# Mutations in a nanobody against sugar fermentation stimulation protein B

The target is sugar fermentation stimulation protein B from Escherichia coli O6:H1: MESNFIDWHPADIIAGLRKKGTSMAAESRRNGLSSSTLANALSRPWPKGEMIIAKALGTDPWVIWPSRYHDPQTHEFIDRTQLMRSYTKPKK

The starting nanobody, numbered sequentially, is: EVQLVESGGGLVQPGRSLTLSCAASGFTVSRNPMGWYRQAPGKQRELVAAIVNDLTLYADSVKGRFTISRDNAKNSIYLQMNSLRPEDTALYYCAAVLRKTPLQYWGQGTQVTVSS

Predicted complex (target, then binder):
Amino acid sequence: MESNFIDWHPADIIAGLRKKGTSMAAESRRNGLSSSTLANALSRPWPKGEMIIAKALGTDPWVIWPSRYHDPQTHEFIDRTQLMRSYTKPKK
Amino acid sequence: EVQLVESGGGLVQPGRSLTLSCAASGFTVSRNPMGWYRQAPGKQRELVAAIVNDLTLYADSVKGRFTISRDNAKNSIYLQMNSLRPEDTALYYCAAVLRKTPLQYWGQGTQVTVSS
């Protein structure tokens, strides 16, 4: 089944940060990264960067990038921010 | 069980307004990210508006014309659509991502048609 996982567009993410009174560059620096580094999370999977952005927006990374946090075939949730620890438990 | 039921679609002339409603059951709208998406014939489904806690976001094509809102007492979200254009014609879906079971859940959709 083709996925119904619709990620936010990078422009929407940037606008959301602006509404929160911050920016990609500001959040990058606040987290000990160069001003341009956090923007890499907009173009490719990077759980640490995704967590930083999501926290600044007041939400979770899988709300912004559901396609990155679900198995594309089974549609099961994958918490890539807590690799292996969260996935050793049986699924109810 | 989780359900999302959209309503309020219809046929309208360009420049007019519509309000879409999405009634939720099985979860509370106040604690879960929600949004409106639309799909025109032959196109992919796209985000129109989202409400995440106190943050509202809009696609560039609808900014200034559409407003998403939430009514916790009715466990519903709404999309106020002003200055409708023919290119807003689409099937509009309500969607949610639940915090406890973080899947995207979808309603069945409500049709909005804008034509002269």
């Amino acid at each position: 089944m083709e996925s119904n996982f619709i990620d936010w567009h990078p422009a929407d993410i940037i606008a959301g940060l602006r509404k929160k009174g911050t920016s990609m560059a500001a959040e990058s620096r606040r987290n000990g990264l160069s001003s341009s580094t956090l923007a890499n999370a907009l173009s490719r999977p990077w759980p640490k960067g995704e967590m930083i952005i999501a926290k600044a927006l007041g939400t979770d990374p899988w709300v912004i990038w559901p396609s990155r946090y679900h198995d594309p075939q089974t549609h099961e949730f994958i918490d890539r921010t807590q690799l292996m620890r969260s996935y050793t438990k049986p699924k109810k | 069980e989780v359900q999302l039921v959209e309503s309020g679609g219809g046929l309208v002339q360009p420049g007019r307004s519509l309000t879409l409603s999405c009634a939720a059951s099985g979860f509370t709208v106040s604690r879960n990210p929600m949004g409106w998406y639309r799909q025109a014939p032959g196109k992919q489904r796209e985000l129109v508006a989202a409400i995440v806690n106190d943050l509202t976001l809009y696609a560039d094509s609808v900014k200034g014309r559409f407003t998403i809102s939430r009514d916790n007492a009715k466990n519903s979200i709404y999309l106020q659509m002003n200055s409708l254009r023919p290119e807003d014609t689409a099937l509009y879906y309500c969607a949610a991502v639940l915090r406890k079971t973080p899947l995207q859940y979808w309603g069945q959709g409500t049709q909005v048609t804008v034509s002269s």

All structures and effects come from computation rather than experiment.

## Trial 1: K to R at position 100, P to R at position 102

These CDR3 mutations make predicted binding stronger, and both enter the parent sequence. The starting nanobody cannot be placed reliably, whereas R102 now lies against target W62 and F77, forms a salt bridge with target D79 and makes a backbone hydrogen bond to target H70. R100 finds no consistent partner, suggesting that R102 matters more.

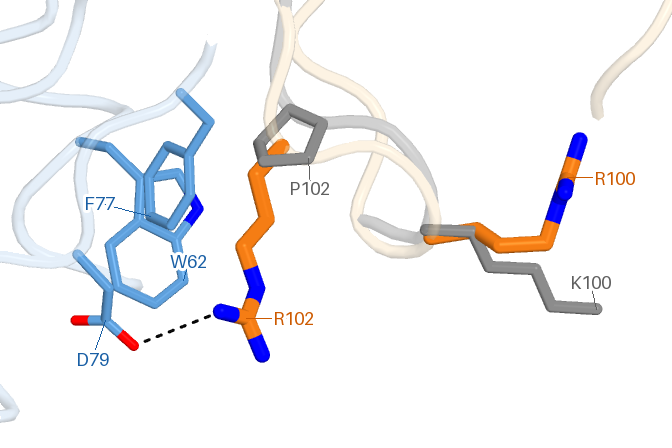
Arginines introduced at positions 100 and 102, with target W62, F77 and D79 (old side chains gray, new orange, target blue). Each close-up shows one of several predicted models, with close polar atoms joined by dashes; the discussion ignores those that don't recur across predictions.

## Trial 2: N to G at position 53, R to P at position 102

The modelled interface deteriorates sharply. In the parent sequence, N53 of CDR2 hydrogen-bonds to the backbone of target G58, and R102 engages the aromatic patch. Without them no dependable pose emerges, although this trial cannot separate the two losses.

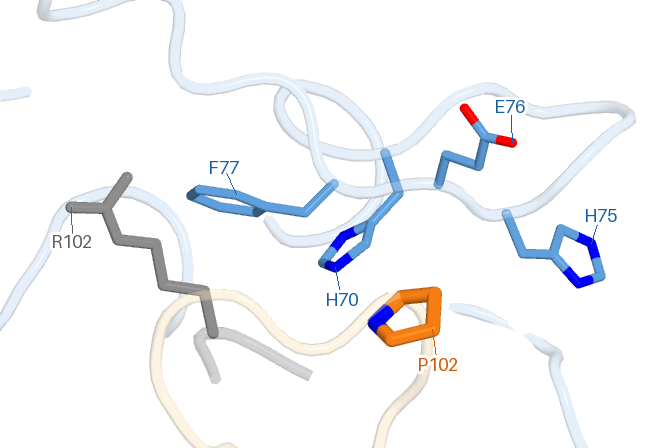
R to P at position 102, the old binder superposed on the new pose, with target H70, H75, E76 and F77.

## Trial 3: L to R at position 103

The predicted effect is probably negative. L103 rests on target F77, while arginine only grazes target H70 and H75, and binder Q104 loses target P66. Reduced nonpolar packing may be responsible.

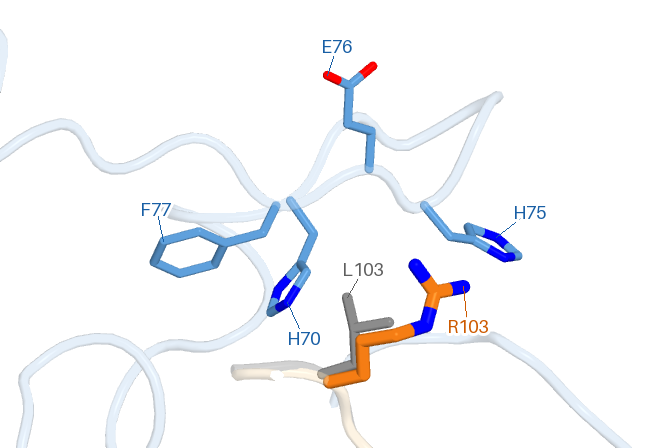
L to R at position 103, with target H70, H75, E76 and F77.

## Trial 4: R to I at position 102

Predicted binding is much weaker. This mutation alone leaves the nanobody without a reliable pose. Isoleucine is hydrophobic, but it cannot pair with target D79 and presumably lacks the reach to cover target W62 and F77.

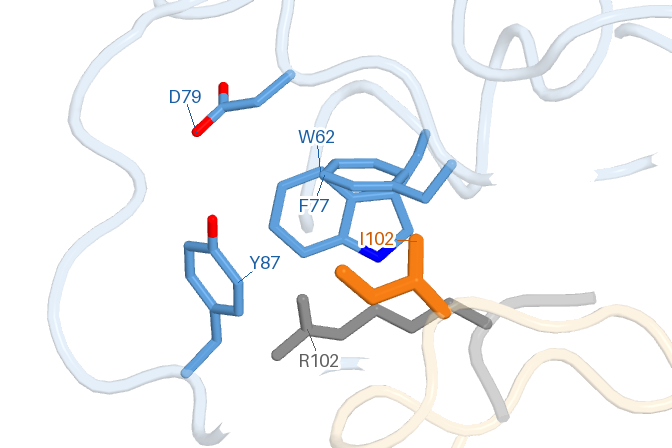
R to I at position 102, with target W62, F77, D79 and Y87.

## Trial 5: N to G at position 53, L to R at position 103

The modelled interface is about as good as before, and the parent sequence stays. Neither new residue keeps a steady contact, but binder L55 gains target L57, perhaps in compensation. The hydrogen bond to target G58 appears dispensable.

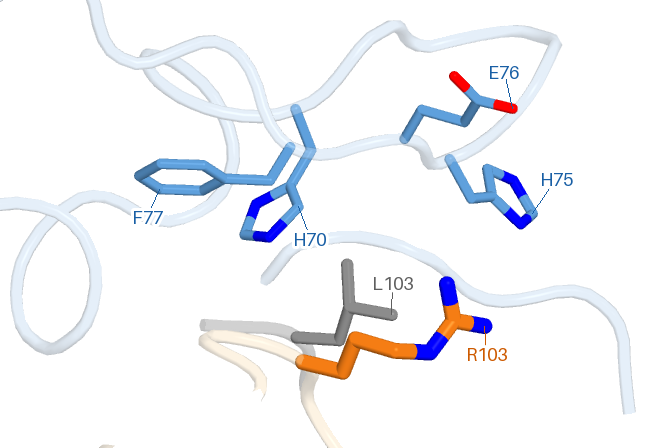
L to R at position 103, with target H70, H75, E76 and F77.

## Trial 6: L to R at position 103, Q to V at position 104

The predicted effect is strongly positive, and both mutations are carried forward. Q104 lay against target P66, whereas V104 meets target F5, a suitable partner for a nonpolar side chain. R103 gives up target F77 and merely brushes target H70. Given trial 3, valine is the likelier source of the gain.

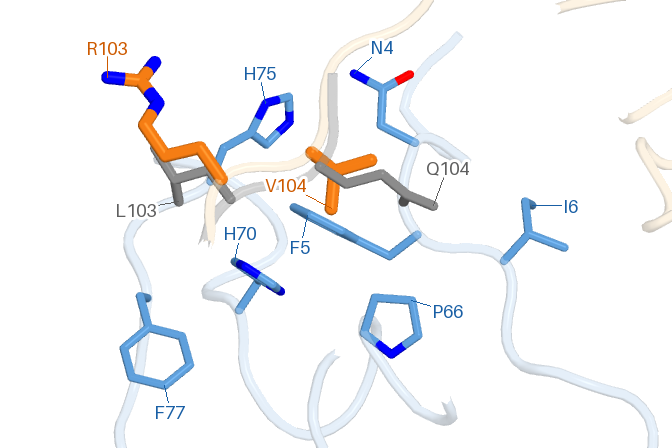
L to R at position 103 and Q to V at position 104, with target residues including F5, P66, H70 and F77.

## Trial 7: L to I at position 57

The modelled interface improves, and I57 joins the parent sequence. This CDR2 residue keeps leucine's contact with target W8 and adds target D12, while binder L55 gains target L57. Branching closer to the backbone may seat the loop more snugly.

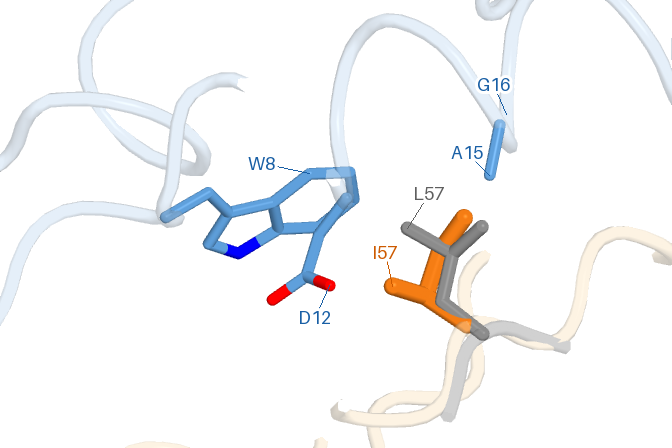
L to I at position 57, with target W8, D12, A15 and G16.

## Trial 8: R to P at position 102, V to Q at position 104

With these reversions, predicted binding is far weaker. They remove the side chains that cover target W62, F77 and F5, and no trustworthy pose remains. Trial 4 suggests that losing arginine could suffice.

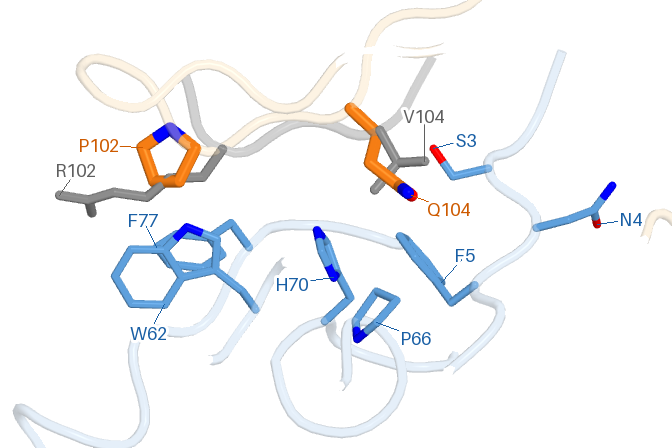
R to P at position 102 and V to Q at position 104, with target residues including F5, W62, P66 and F77.

## Trial 9: N to D at position 53, Y to H at position 58

The predicted effect is roughly neutral, and neither mutation is kept. D53 loses the hydrogen bond to target G58, plausibly because aspartate lacks asparagine's donor group. Binder Y58 only skims target D12 and K19, and histidine is similarly peripheral.

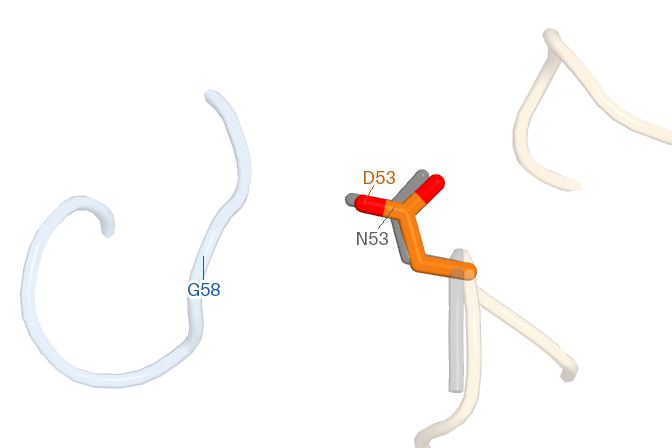
N to D at position 53, with target G58.

## Trial 10: V to S at position 52, R to Y at position 102

The modelled interface deteriorates greatly, and the pose becomes uncertain. Serine offers less nonpolar surface than V52, which sits against target W8 and T59. Tyrosine might suit target W62 and F77, but lacks arginine's charge and flexibility. Either mutation could be responsible.

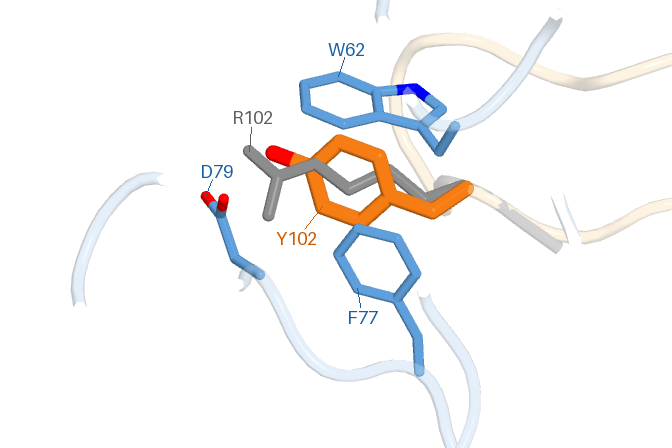
R to Y at position 102, with target W62, F77 and D79.

## Trial 11: R to M at position 102, V to W at position 104

Predicted binding is much weaker, with no settled placement on the target. Methionine is flexible like arginine but uncharged, and tryptophan may be too bulky for valine's place beside target F5. Their separate effects are unresolved.

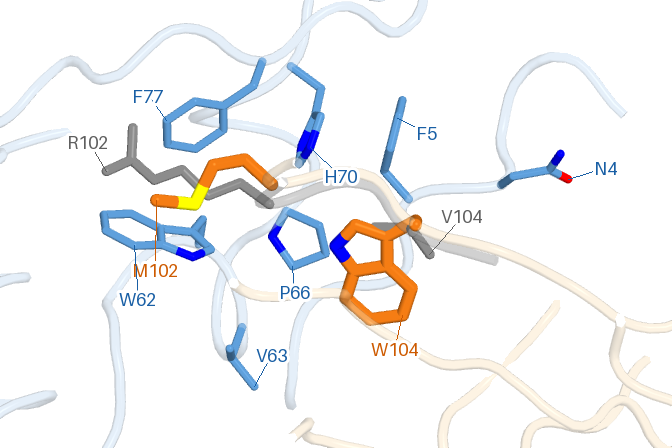
R to M at position 102 and V to W at position 104, with target residues including F5, W62 and F77.

## Trial 12: R to L at position 103

The predicted effect is positive, so leucine returns to the parent sequence. R103 has only glancing contact with target H70 and E76, whereas L103 packs against that glutamate, presumably along its aliphatic portion. This supports valine as the useful mutation in trial 6.

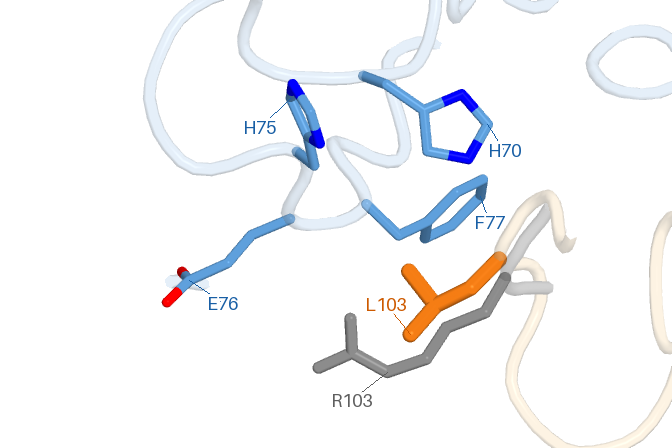
R to L at position 103, with target H70, H75, E76 and F77.

## Trial 13: L to I at position 55

The modelled interface deteriorates markedly. L55 contacts target K19, K20 and L57, and isoleucine loses K19. Binder L47 and A50 also part from target W8, suggesting that the altered branching shifts the fit beyond this position.

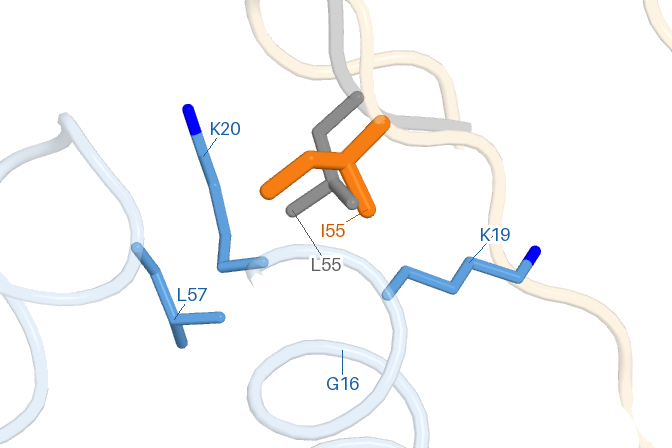
L to I at position 55, with target G16, K19, K20 and L57.

## Trial 14: V to Q at position 104

This mutation makes predicted binding far weaker, isolating the value of V104. Glutamine still meets target F5 and adds target P66, so local contacts alone do not explain the result. Elsewhere, binder A50, L55 and I57 lose target W8, L57 and D12, respectively, hinting that the longer polar side chain displaces the nanobody.

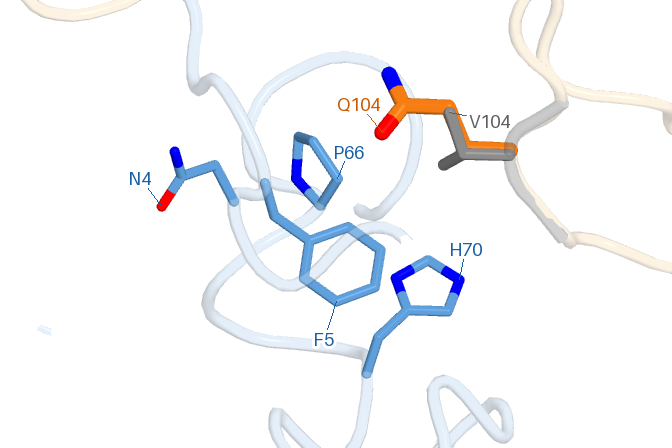
V to Q at position 104, with target N4, F5, P66 and H70.

## Trial 15: V to I at position 52, I to L at position 57

Predicted binding is essentially unchanged, and the parent sequence stands. I52 preserves valine's contacts with target W8 and T59. Binder L57 keeps target W8 but exchanges target D12 for G16. Given trial 7, the two mutations may offset each other.

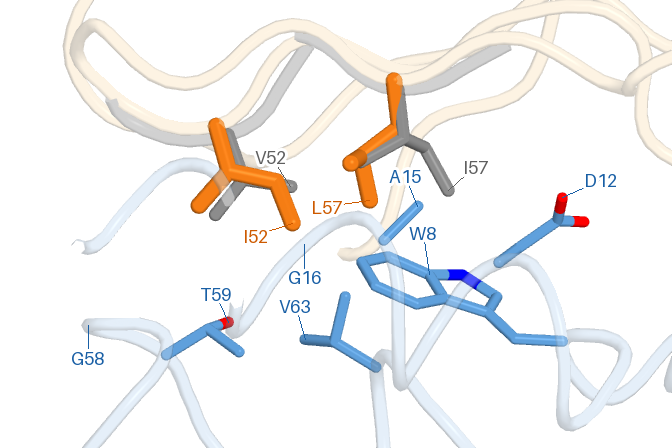
V to I at position 52 and I to L at position 57, with target residues including W8, D12, G16 and T59.

## The final design and what the predictions favor

The best design overall is that of trial 12: EVQLVESGGGLVQPGRSLTLSCAASGFTVSRNPMGWYRQAPGKQRELVAAIVNDLTIYADSVKGRFTISRDNAKNSIYLQMNSLRPEDTALYYCAAVLRRTRLVYWGQGTQVTVSS

It carries I57, R100, R102 and V104, and its predicted binding is far stronger than at the start, with a confidently modelled interface.

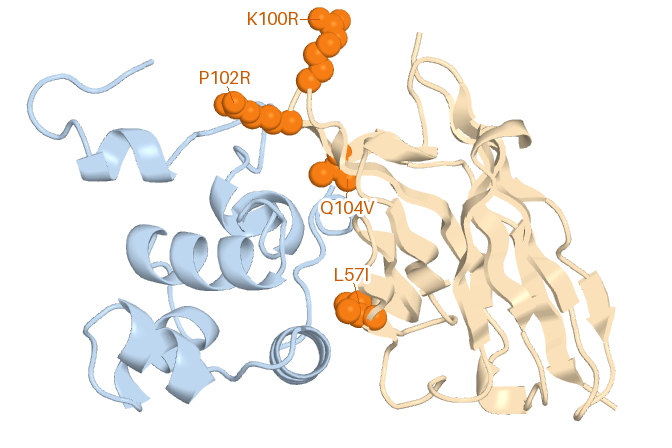
The final complex, with the target pale blue, the binder pale orange and side chains that differ from the start as orange spheres.

In CDR3, the predictions favor arginine at position 102, combining packing against target W62 and F77 with a salt bridge to target D79. They also favor compact, nonpolar valine at 104 against target F5, and leucine over arginine at 103. R100 has no demonstrated role.

Elsewhere they favor largely aliphatic packing. Binder L47, A50, V52 and I57 surround target W8, and L55 lies against target K19, K20 and L57. Among untested positions, binder Y37, R45 and W106 cover target I6, P33 and V97 meet target V63, and T56 hydrogen-bonds to target K19. Binder positions 53 and 58 appear tolerant.

The predictions argue against replacing R102, placing glutamine at 104 or substituting isoleucine at 55. Shape appears to matter alongside hydrophobicity, since the same leucine-to-isoleucine exchange improves the modelled interface at position 57 and severely damages it at 55.